User: The target is a DUF2267 domain-containing protein from Streptomyces.

Target sequence: MTYGTFLSEVRDRGNYPDRGEAVRVSEAVMTLLGARLQPASARHLASQLPERMAGTVTHDGRGATTWSEGEFVERVRQATGAENTGVARRHAEAVCQTICDQVSGGERNKLLSQLPSGYAPLFGHPELH

Starting nanobody: EVQLVESGGGVVQPGGSLRLSCAASGFSFGVSDMSWVRQAPGKGPEWVSSINWLDGKTLYADSVKGRFTISRDNSKNTLYLQMNSLRPEDTALYYCARDKSPLEEDPLYYSSQGTLVTVSS

The two are predicted to dock like this:
Amino acid sequence: MTYGTFLSEVRDRGNYPDRGEAVRVSEAVMTLLGARLQPASARHLASQLPERMAGTVTHDGRGATTWSEGEFVERVRQATGAENTGVARRHAEAVCQTICDQVSGGERNKLLSQLPSGYAPLFGHPELH
Amino acid sequence: EVQLVESGGGVVQPGGSLRLSCAASGFSFGVSDMSWVRQAPGKGPEWVSSINWLDGKTLYADSVKGRFTISRDNSKNTLYLQMNSLRPEDTALYYCARDKSPLEEDPLYYSSQGTLVTVSS
Repeated sequence: MTYGTFLSEVRDRGNYPDRGEAVRVSEAVMTLLGARLQPASARHLASQLPERMAGTVTHDGRGATTWSEGEFVERVRQATGAENTGVARRHAEAVCQTICDQVSGGERNKLLSQLPSGYAPLFGHPELH
Repeated sequence: EVQLVESGGGVVQPGGSLRLSCAASGFSFGVSDMSWVRQAPGKGPEWVSSINWLDGKTLYADSVKGRFTISRDNSKNTLYLQMNSLRPEDTALYYCARDKSPLEEDPLYYSSQGTLVTVSS
């Protein structure tokens, strides 16, 4: 998936009026997701994304944050200026589900295994029992 | 549209203090590294200080370390520079900048206005 195609999918999933909104939402969500991942895991994820987006998820931090899904969504709300957490959750879903379309099934499974189970719905996946 | 609006400059005597503000809009301030840059008359731009968006780690140019303090308030989309023990060589136009965008590899973005600090007797 190219950078342009990635953004078109984010725009479609989020029903955004223009490319600029899709860019801003993608920037916020991917930056926060990268910070939630261990640096090595963020680099592995970045290697399967369009080259231009790799820098968005990688970071020089010494460890991952420990945000719950709720804390993550609240930070998406603040970073995007969303009216409420419901809107922010839809922003996160638009980007996270586009990531799932881009990456291999193995990378997706590794990503979800590193996150609390509450994150799975953001990626379009219910928890299994 | 990205906008950065600086304020708080003025004329002050040596040893004085000023607090600069930078109001940001048009980008995701809360996930952006931010910097202060200054330009003295007849010189090129000089990096002054930066602050990391995630852990708040601060960096300072040697010329200002111990005298200047960078800070941010993400709830107000505002960057600050507390300048203490000001010297005549701190006289410059000060502007804030967004560091490298996560989705772009562009250099620092500057406001065209800045805020003037003059340190003289």

Model: All structures and rankings here come from computed predictions of the interface, not from measurements.

User: How does the first round go, with binder Ser28 to Asp in CDR1?

Model: It ranks worse, so the starting design remains the reference. Neither version can be placed reliably on the target, which leaves no contacts to explain the drop.

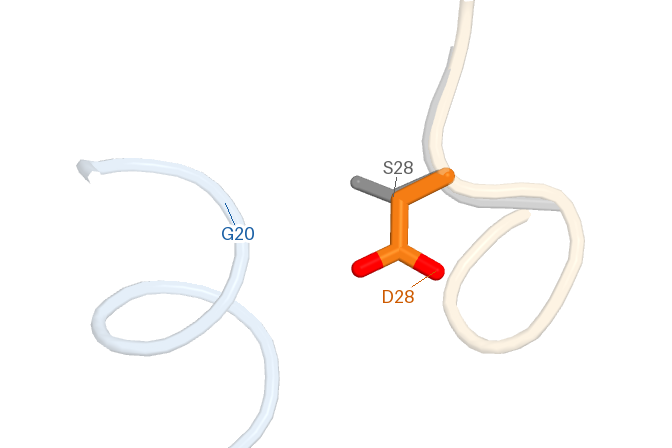
Ser28 to Asp near target Gly20, with the old binder overlaid on the new pose; the old side chain is gray, the new one orange and target residues blue. Each close-up shows one of several predicted models, with close polar atoms joined by dashes; the text goes by what most predictions agree on, which may be fewer bonds.

User: What about binder Arg98 to His, at the base of CDR3?

Model: This also ranks worse. A long, positive side chain becomes a shorter, mostly neutral ring, but the binding mode is uncertain both before and after.

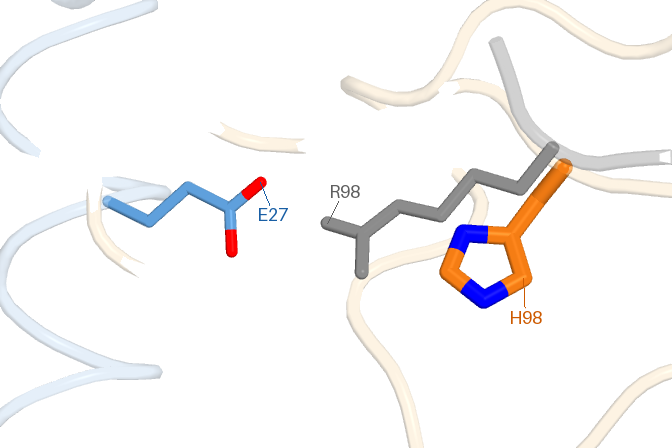
Arg98 to His beside target Glu27.

User: And binder Leu103 to Phe, in CDR3?

Model: The design ranks better and becomes the reference. It now has a well-defined pose, with Phe103 against target Tyr3, Val23, Ser26, Glu27, Met53 and Thr56. The broad aromatic ring probably fills this site among the helices more fully than leucine can.

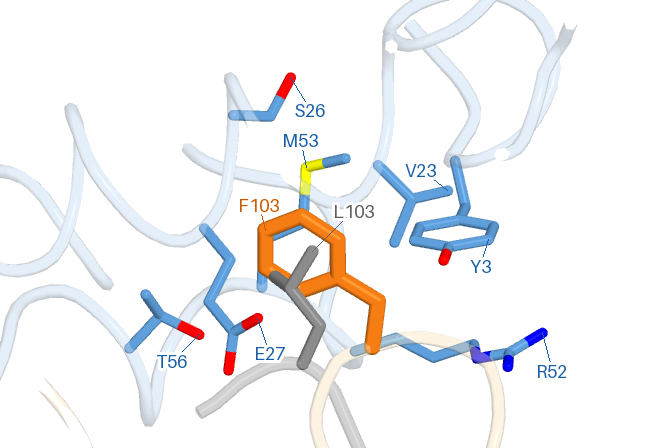
Leu103 to Phe among target Tyr3, Glu27, Met53 and Thr56.

User: What does binder Val31 to Leu do in CDR1?

Model: It ranks far worse. Val31 rests on the target's helical Thr31 and Leu32, whereas the leucine variant has no dependable placement. The longer side chain may not fit so close to the helix.

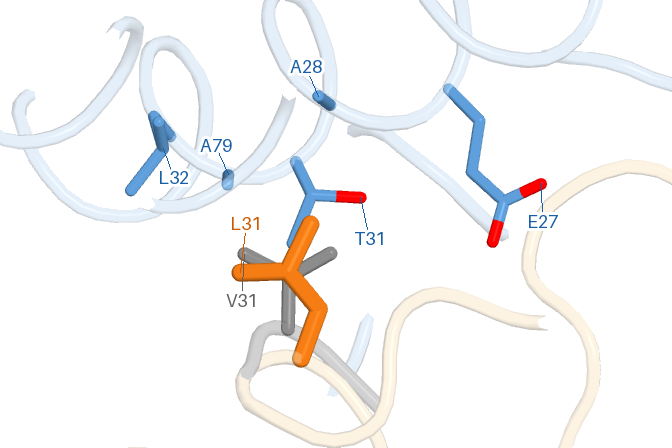
Val31 to Leu near target Thr31, Leu32 and Ala79.

User: Suppose the binder takes Ser28 to Pro and Pro102 to Ser together.

Model: The pair ranks far better, and both edits enter the reference. Ser28 hydrogen-bonds to the backbone of target Ala79; Pro28 instead lies against target Ala28 and Ala79, small nonpolar partners for its ring.

In CDR3, Ser102 only grazes target Glu27, where Pro102 makes fuller contact. Binder Phe103 gains a backbone hydrogen bond to that glutamate and loses contact with target Val23. A stiffer CDR1 or a freer CDR3 could help, but neither edit is tested alone.

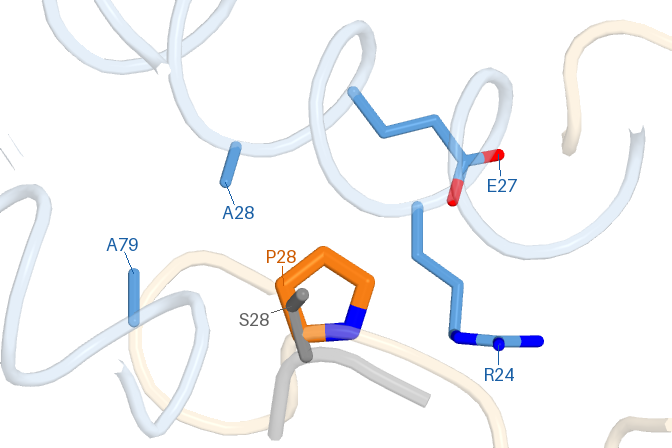
Ser28 to Pro beside target Ala28 and Ala79.

User: How about binder Lys100 to Thr, in CDR3?

Model: That ranks far worse. Lys100 hydrogen-bonds to the backbone of target Thr58, and with threonine the pose becomes uncertain. Threonine is plausibly too short to span the gap.

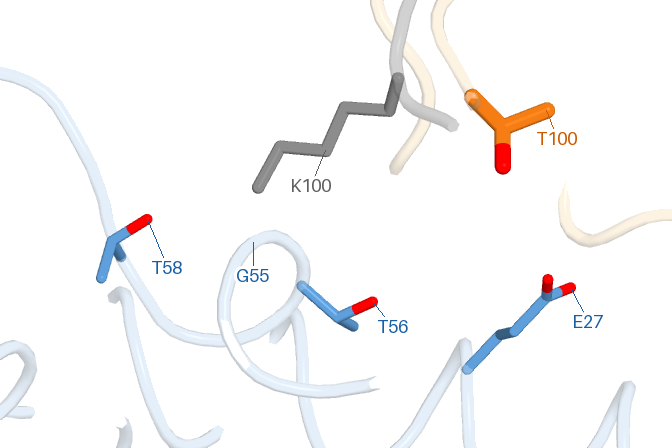
Lys100 to Thr, overlaid on the earlier pose, near target Thr56 and Thr58.

User: And binder Arg98 to Phe with Glu104 to Asp?

Model: Together they rank far worse. In the reference, Arg98 forms a salt bridge with target Glu27 and Glu104 leans on target Tyr3; the variant cannot be positioned with confidence. Losing the charge pair, shortening the acidic side chain, or both could be responsible.

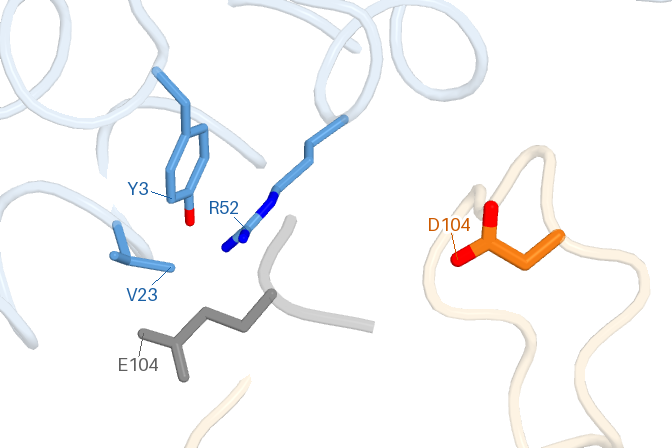
Glu104 to Asp, overlaid on the earlier pose, near target Tyr3, Val23 and Arg52.

User: What happens with binder Val31 to His?

Model: The ranking is far worse. Valine nestles against target Thr31, Leu32 and Ala79, while histidine leaves the pose unresolved. A larger, more polar ring seems a poor match for this compact patch.

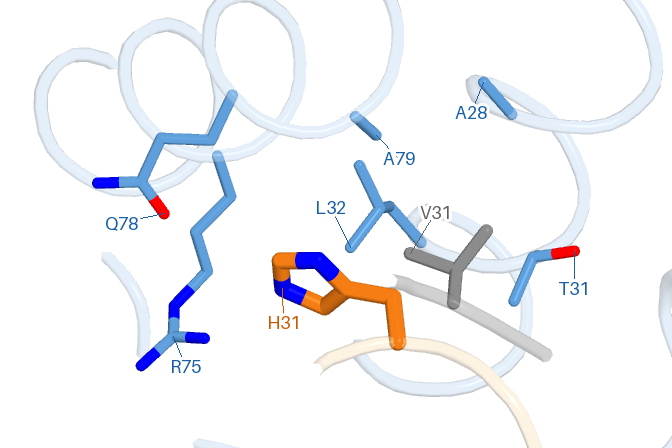
Val31 to His near target Thr31, Leu32 and Ala79.

User: What of binder Gly26 to Met plus Val31 to Thr?

Model: This round ranks far worse. Binder position 26 only brushes target Arg24 either way. The new threonine keeps valine's contacts with target Thr31 and Leu32 but loses Ala79. Its hydroxyl may suit the patch less than valine's methyl, though the methionine could also contribute.

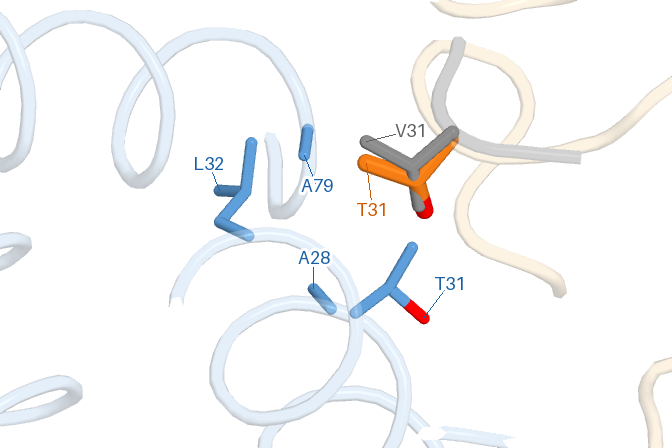
Val31 to Thr beside target Ala28, Thr31, Leu32 and Ala79.

User: How do binder Pro28 to Ala and Phe103 to Leu fare?

Model: They rank far worse. The alanine only skims target Arg24, Ala28 and Ala79, where proline sits firmly on the latter two. Leu103 makes backbone hydrogen bonds to target Tyr3 and Arg52 in place of Glu27, but gives up Met30 and Thr56. Binder Glu104 also leaves target Tyr3. Thinner packing in both loops is a likely cause.

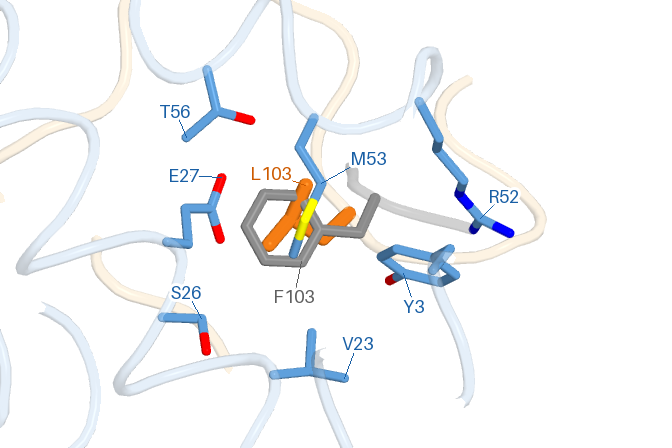
Phe103 to Leu among target Tyr3, Glu27, Arg52 and Met53.

User: And binder Asp55 to Ala, in CDR2, with Phe103 to Trp?

Model: The result ranks worse. Asp55 forms a salt bridge with Arg62 in a target loop, whereas alanine makes no lasting contact. Trp103 retains phenylalanine's partners, adding contact with target Arg52 and a hydrogen bond to Thr56. The lost bridge may outweigh these gains, or the bigger ring may carry its own cost.

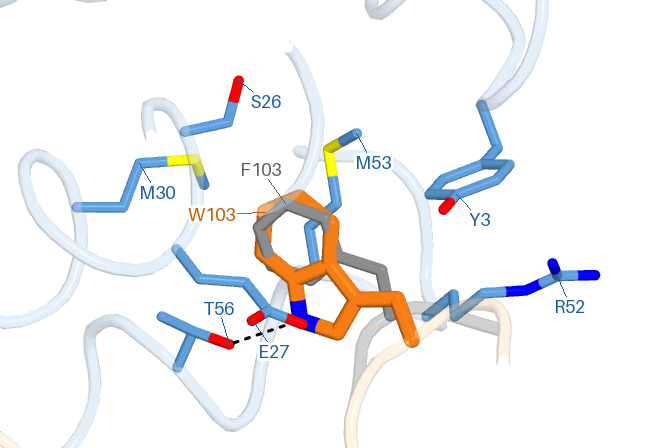
Phe103 to Trp among target Tyr3, Met30, Arg52 and Thr56.

User: What about binder Ser102 to Pro with Phe103 to Leu?

Model: Against the reference, it ranks far worse. Pro102 trades serine's glancing contact with target Glu27 for packing against Gly55 and Thr56. Leu103 loses target Ser26, Met30 and Thr56, and its backbone bonds to Arg52 instead of Glu27. Binder Glu104 comes off target Tyr3. Proline's new contacts apparently cannot make up for these losses.

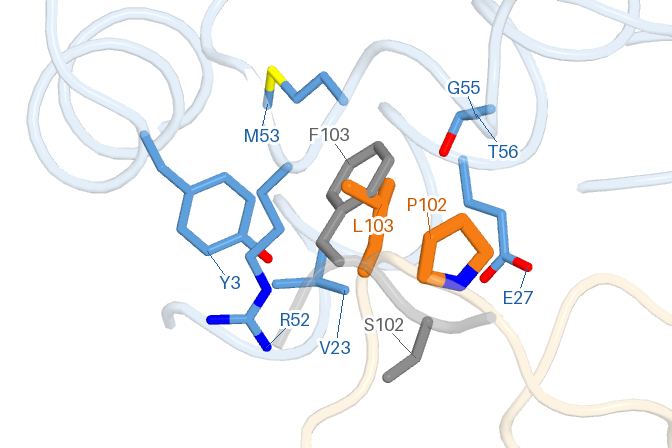
Ser102 to Pro and Phe103 to Leu near target Tyr3, Met53, Gly55 and Thr56.

User: And binder Ser102 to Tyr with Phe103 to Leu?

Model: This combination ranks worse. Tyr102 meets target Gly55 and makes a backbone hydrogen bond to Arg52. Leu103 bonds through its backbone to target Tyr3 and Arg52 but misses Met30. Binder Trp53 gains target Trp67, and binder Ser101 hydrogen-bonds to target Glu27, while binder Glu104 loses target Tyr3. The additions may soften the loss of phenylalanine without offsetting it.

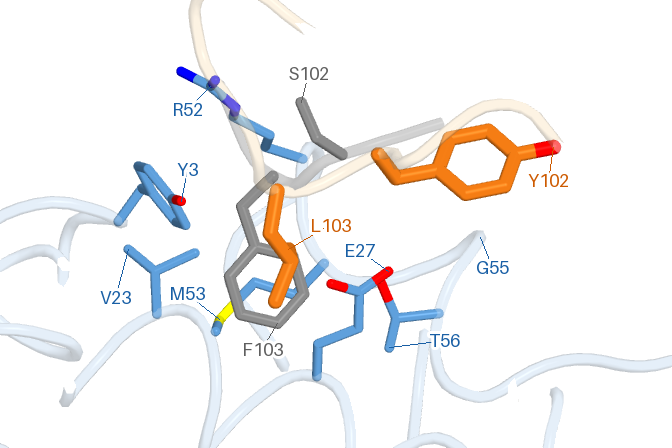
Ser102 to Tyr and Phe103 to Leu near target Tyr3, Arg52 and Gly55.

User: What does binder Phe103 to Tyr do alone?

Model: It ranks far worse. Tyrosine keeps target Tyr3, Glu27 and Met53 and hydrogen-bonds to the Glu27 backbone, but loses Ser26, Met30 and Thr56. Binder Leu54 picks up target Arg62, and binder Glu104 parts from target Tyr3. Accommodating the hydroxyl probably shifts the ring out of its seat.

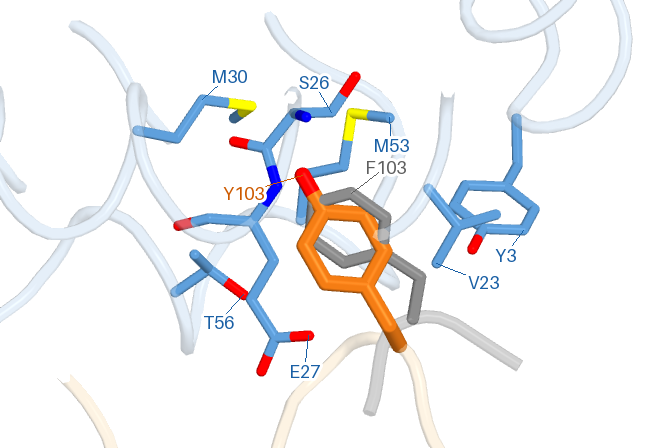
Phe103 to Tyr among target Tyr3, Ser26, Glu27 and Met30.

User: And binder Phe103 to Glu?

Model: Glutamate ranks worse. All the ring's contacts give way to a salt bridge with target Arg19, and binder Glu104 again loses target Tyr3. A charge seems unsuited to the partly nonpolar pocket, though the contacts do not explain why it costs less than tyrosine.

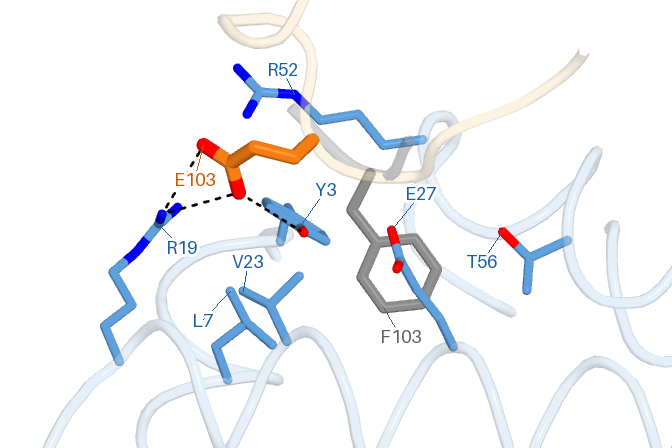
Phe103 to Glu with target Tyr3, Arg19 and Glu27.

User: How do binder Gly30 to Tyr and Asp33 to Asn do in CDR1?

Model: They rank better, and both are carried into the reference. Where glycine has no stable contact, Tyr30 lies along the target's helical Arg75, Gln78 and Ala79 and hydrogen-bonds to Arg75. Binder Phe103 loses its backbone bond to target Glu27. The added surface plausibly explains the gain. Binder position 33 has no steady partner either way, but removing its charge could matter too.

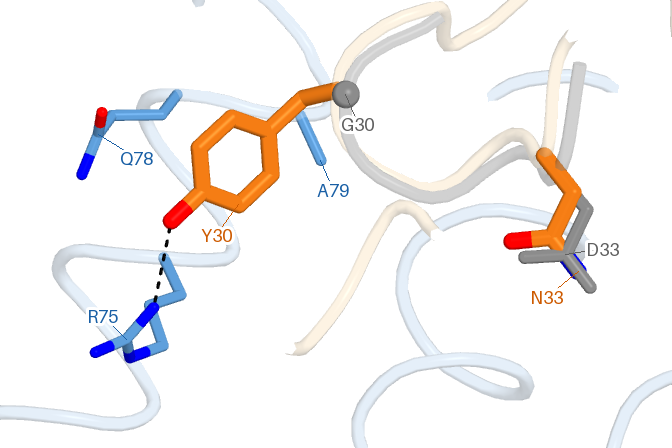
Gly30 to Tyr and Asp33 to Asn, with target Arg75, Gln78 and Ala79.

User: What about binder Tyr30 to Ala with Val31 to Ile?

Model: That design ranks far worse. Ala30 loses target Arg75 and scarcely reaches Gln78 and Ala79. Ile31 adds target Ala28 and Ala79 to valine's contacts, while binder Pro28 shifts from target Glu27 to Arg24. Removing the tyrosine probably hurts, and isoleucine's extra bulk may displace the loop.

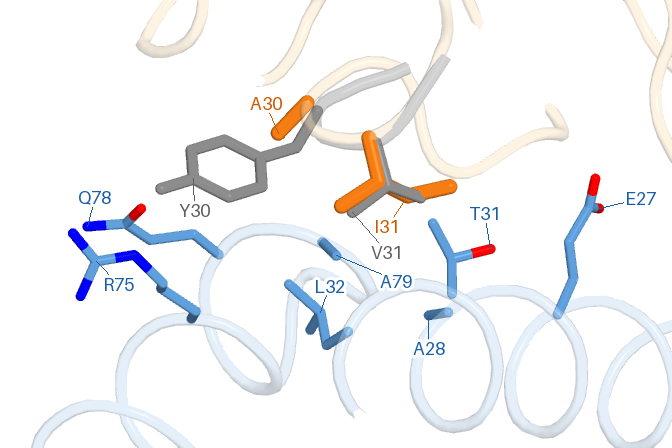
Tyr30 to Ala and Val31 to Ile near target Thr31, Leu32, Arg75 and Ala79.

User: And binder Phe27 to Trp with Asn52 to Asp?

Model: These rank worse, so the reference stands. Either ring at binder position 27 makes only slight contact with target Arg24. In CDR2, Asp52 turns a faint contact with target Arg62 into a salt bridge, and binder Pro28 and Leu54 gain target Arg24 and Arg62, respectively. These contacts do not account for the decline.

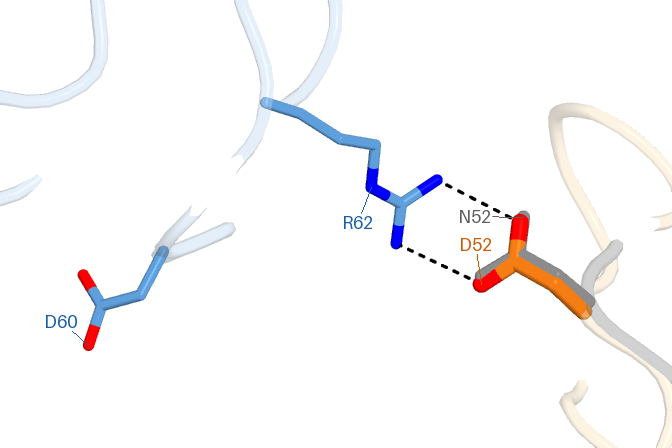
Asn52 to Asp near target Asp60 and Arg62.

User: Which design is best overall?

Model: The one carrying Ser28 to Pro, Gly30 to Tyr, Asp33 to Asn, Pro102 to Ser and Leu103 to Phe. It ranks far better than the start and has a confidently predicted interface.

Its sequence: EVQLVESGGGVVQPGGSLRLSCAASGFPFYVSNMSWVRQAPGKGPEWVSSINWLDGKTLYADSVKGRFTISRDNSKNTLYLQMNSLRPEDTALYYCARDKSSFEEDPLYYSSQGTLVTVSS

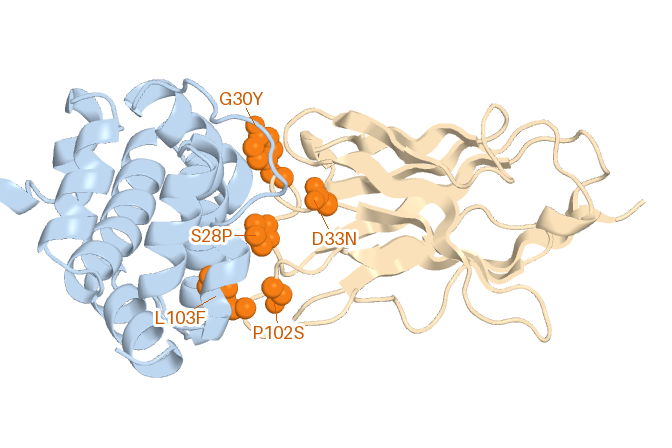
The final complex, with the target pale blue, the binder pale orange and side chains that differ from the start as orange spheres.

User: What does this target want from a binder?

Model: The predictions favor phenylalanine at binder position 103, seated among target Tyr3, Ser26, Glu27, Met30, Met53 and Thr56. In CDR1 they favor a compact Pro28, introduced alongside CDR3's Ser102, an aromatic Tyr30 that can hydrogen-bond to target Arg75, and a small, nonpolar Val31.

CDR2 supplies more hydrophobic surface, with binder Trp53 on target Thr31, Leu32 and Ala35, and binder Leu54 on target Thr65 and Trp67. Binder Arg98 and Asp55 pair with the opposite charges of target Glu27 and Arg62, and the long binder Lys100 is preferred to threonine.

The predictions argue against leucine, tyrosine or glutamate at binder position 103, and against larger or more polar residues at 31. Designs that remove either salt bridge or trim binder Pro28 or Tyr30 also rank lower, though each carries a second edit. An extra hydrogen bond or salt bridge does not guarantee a better rank.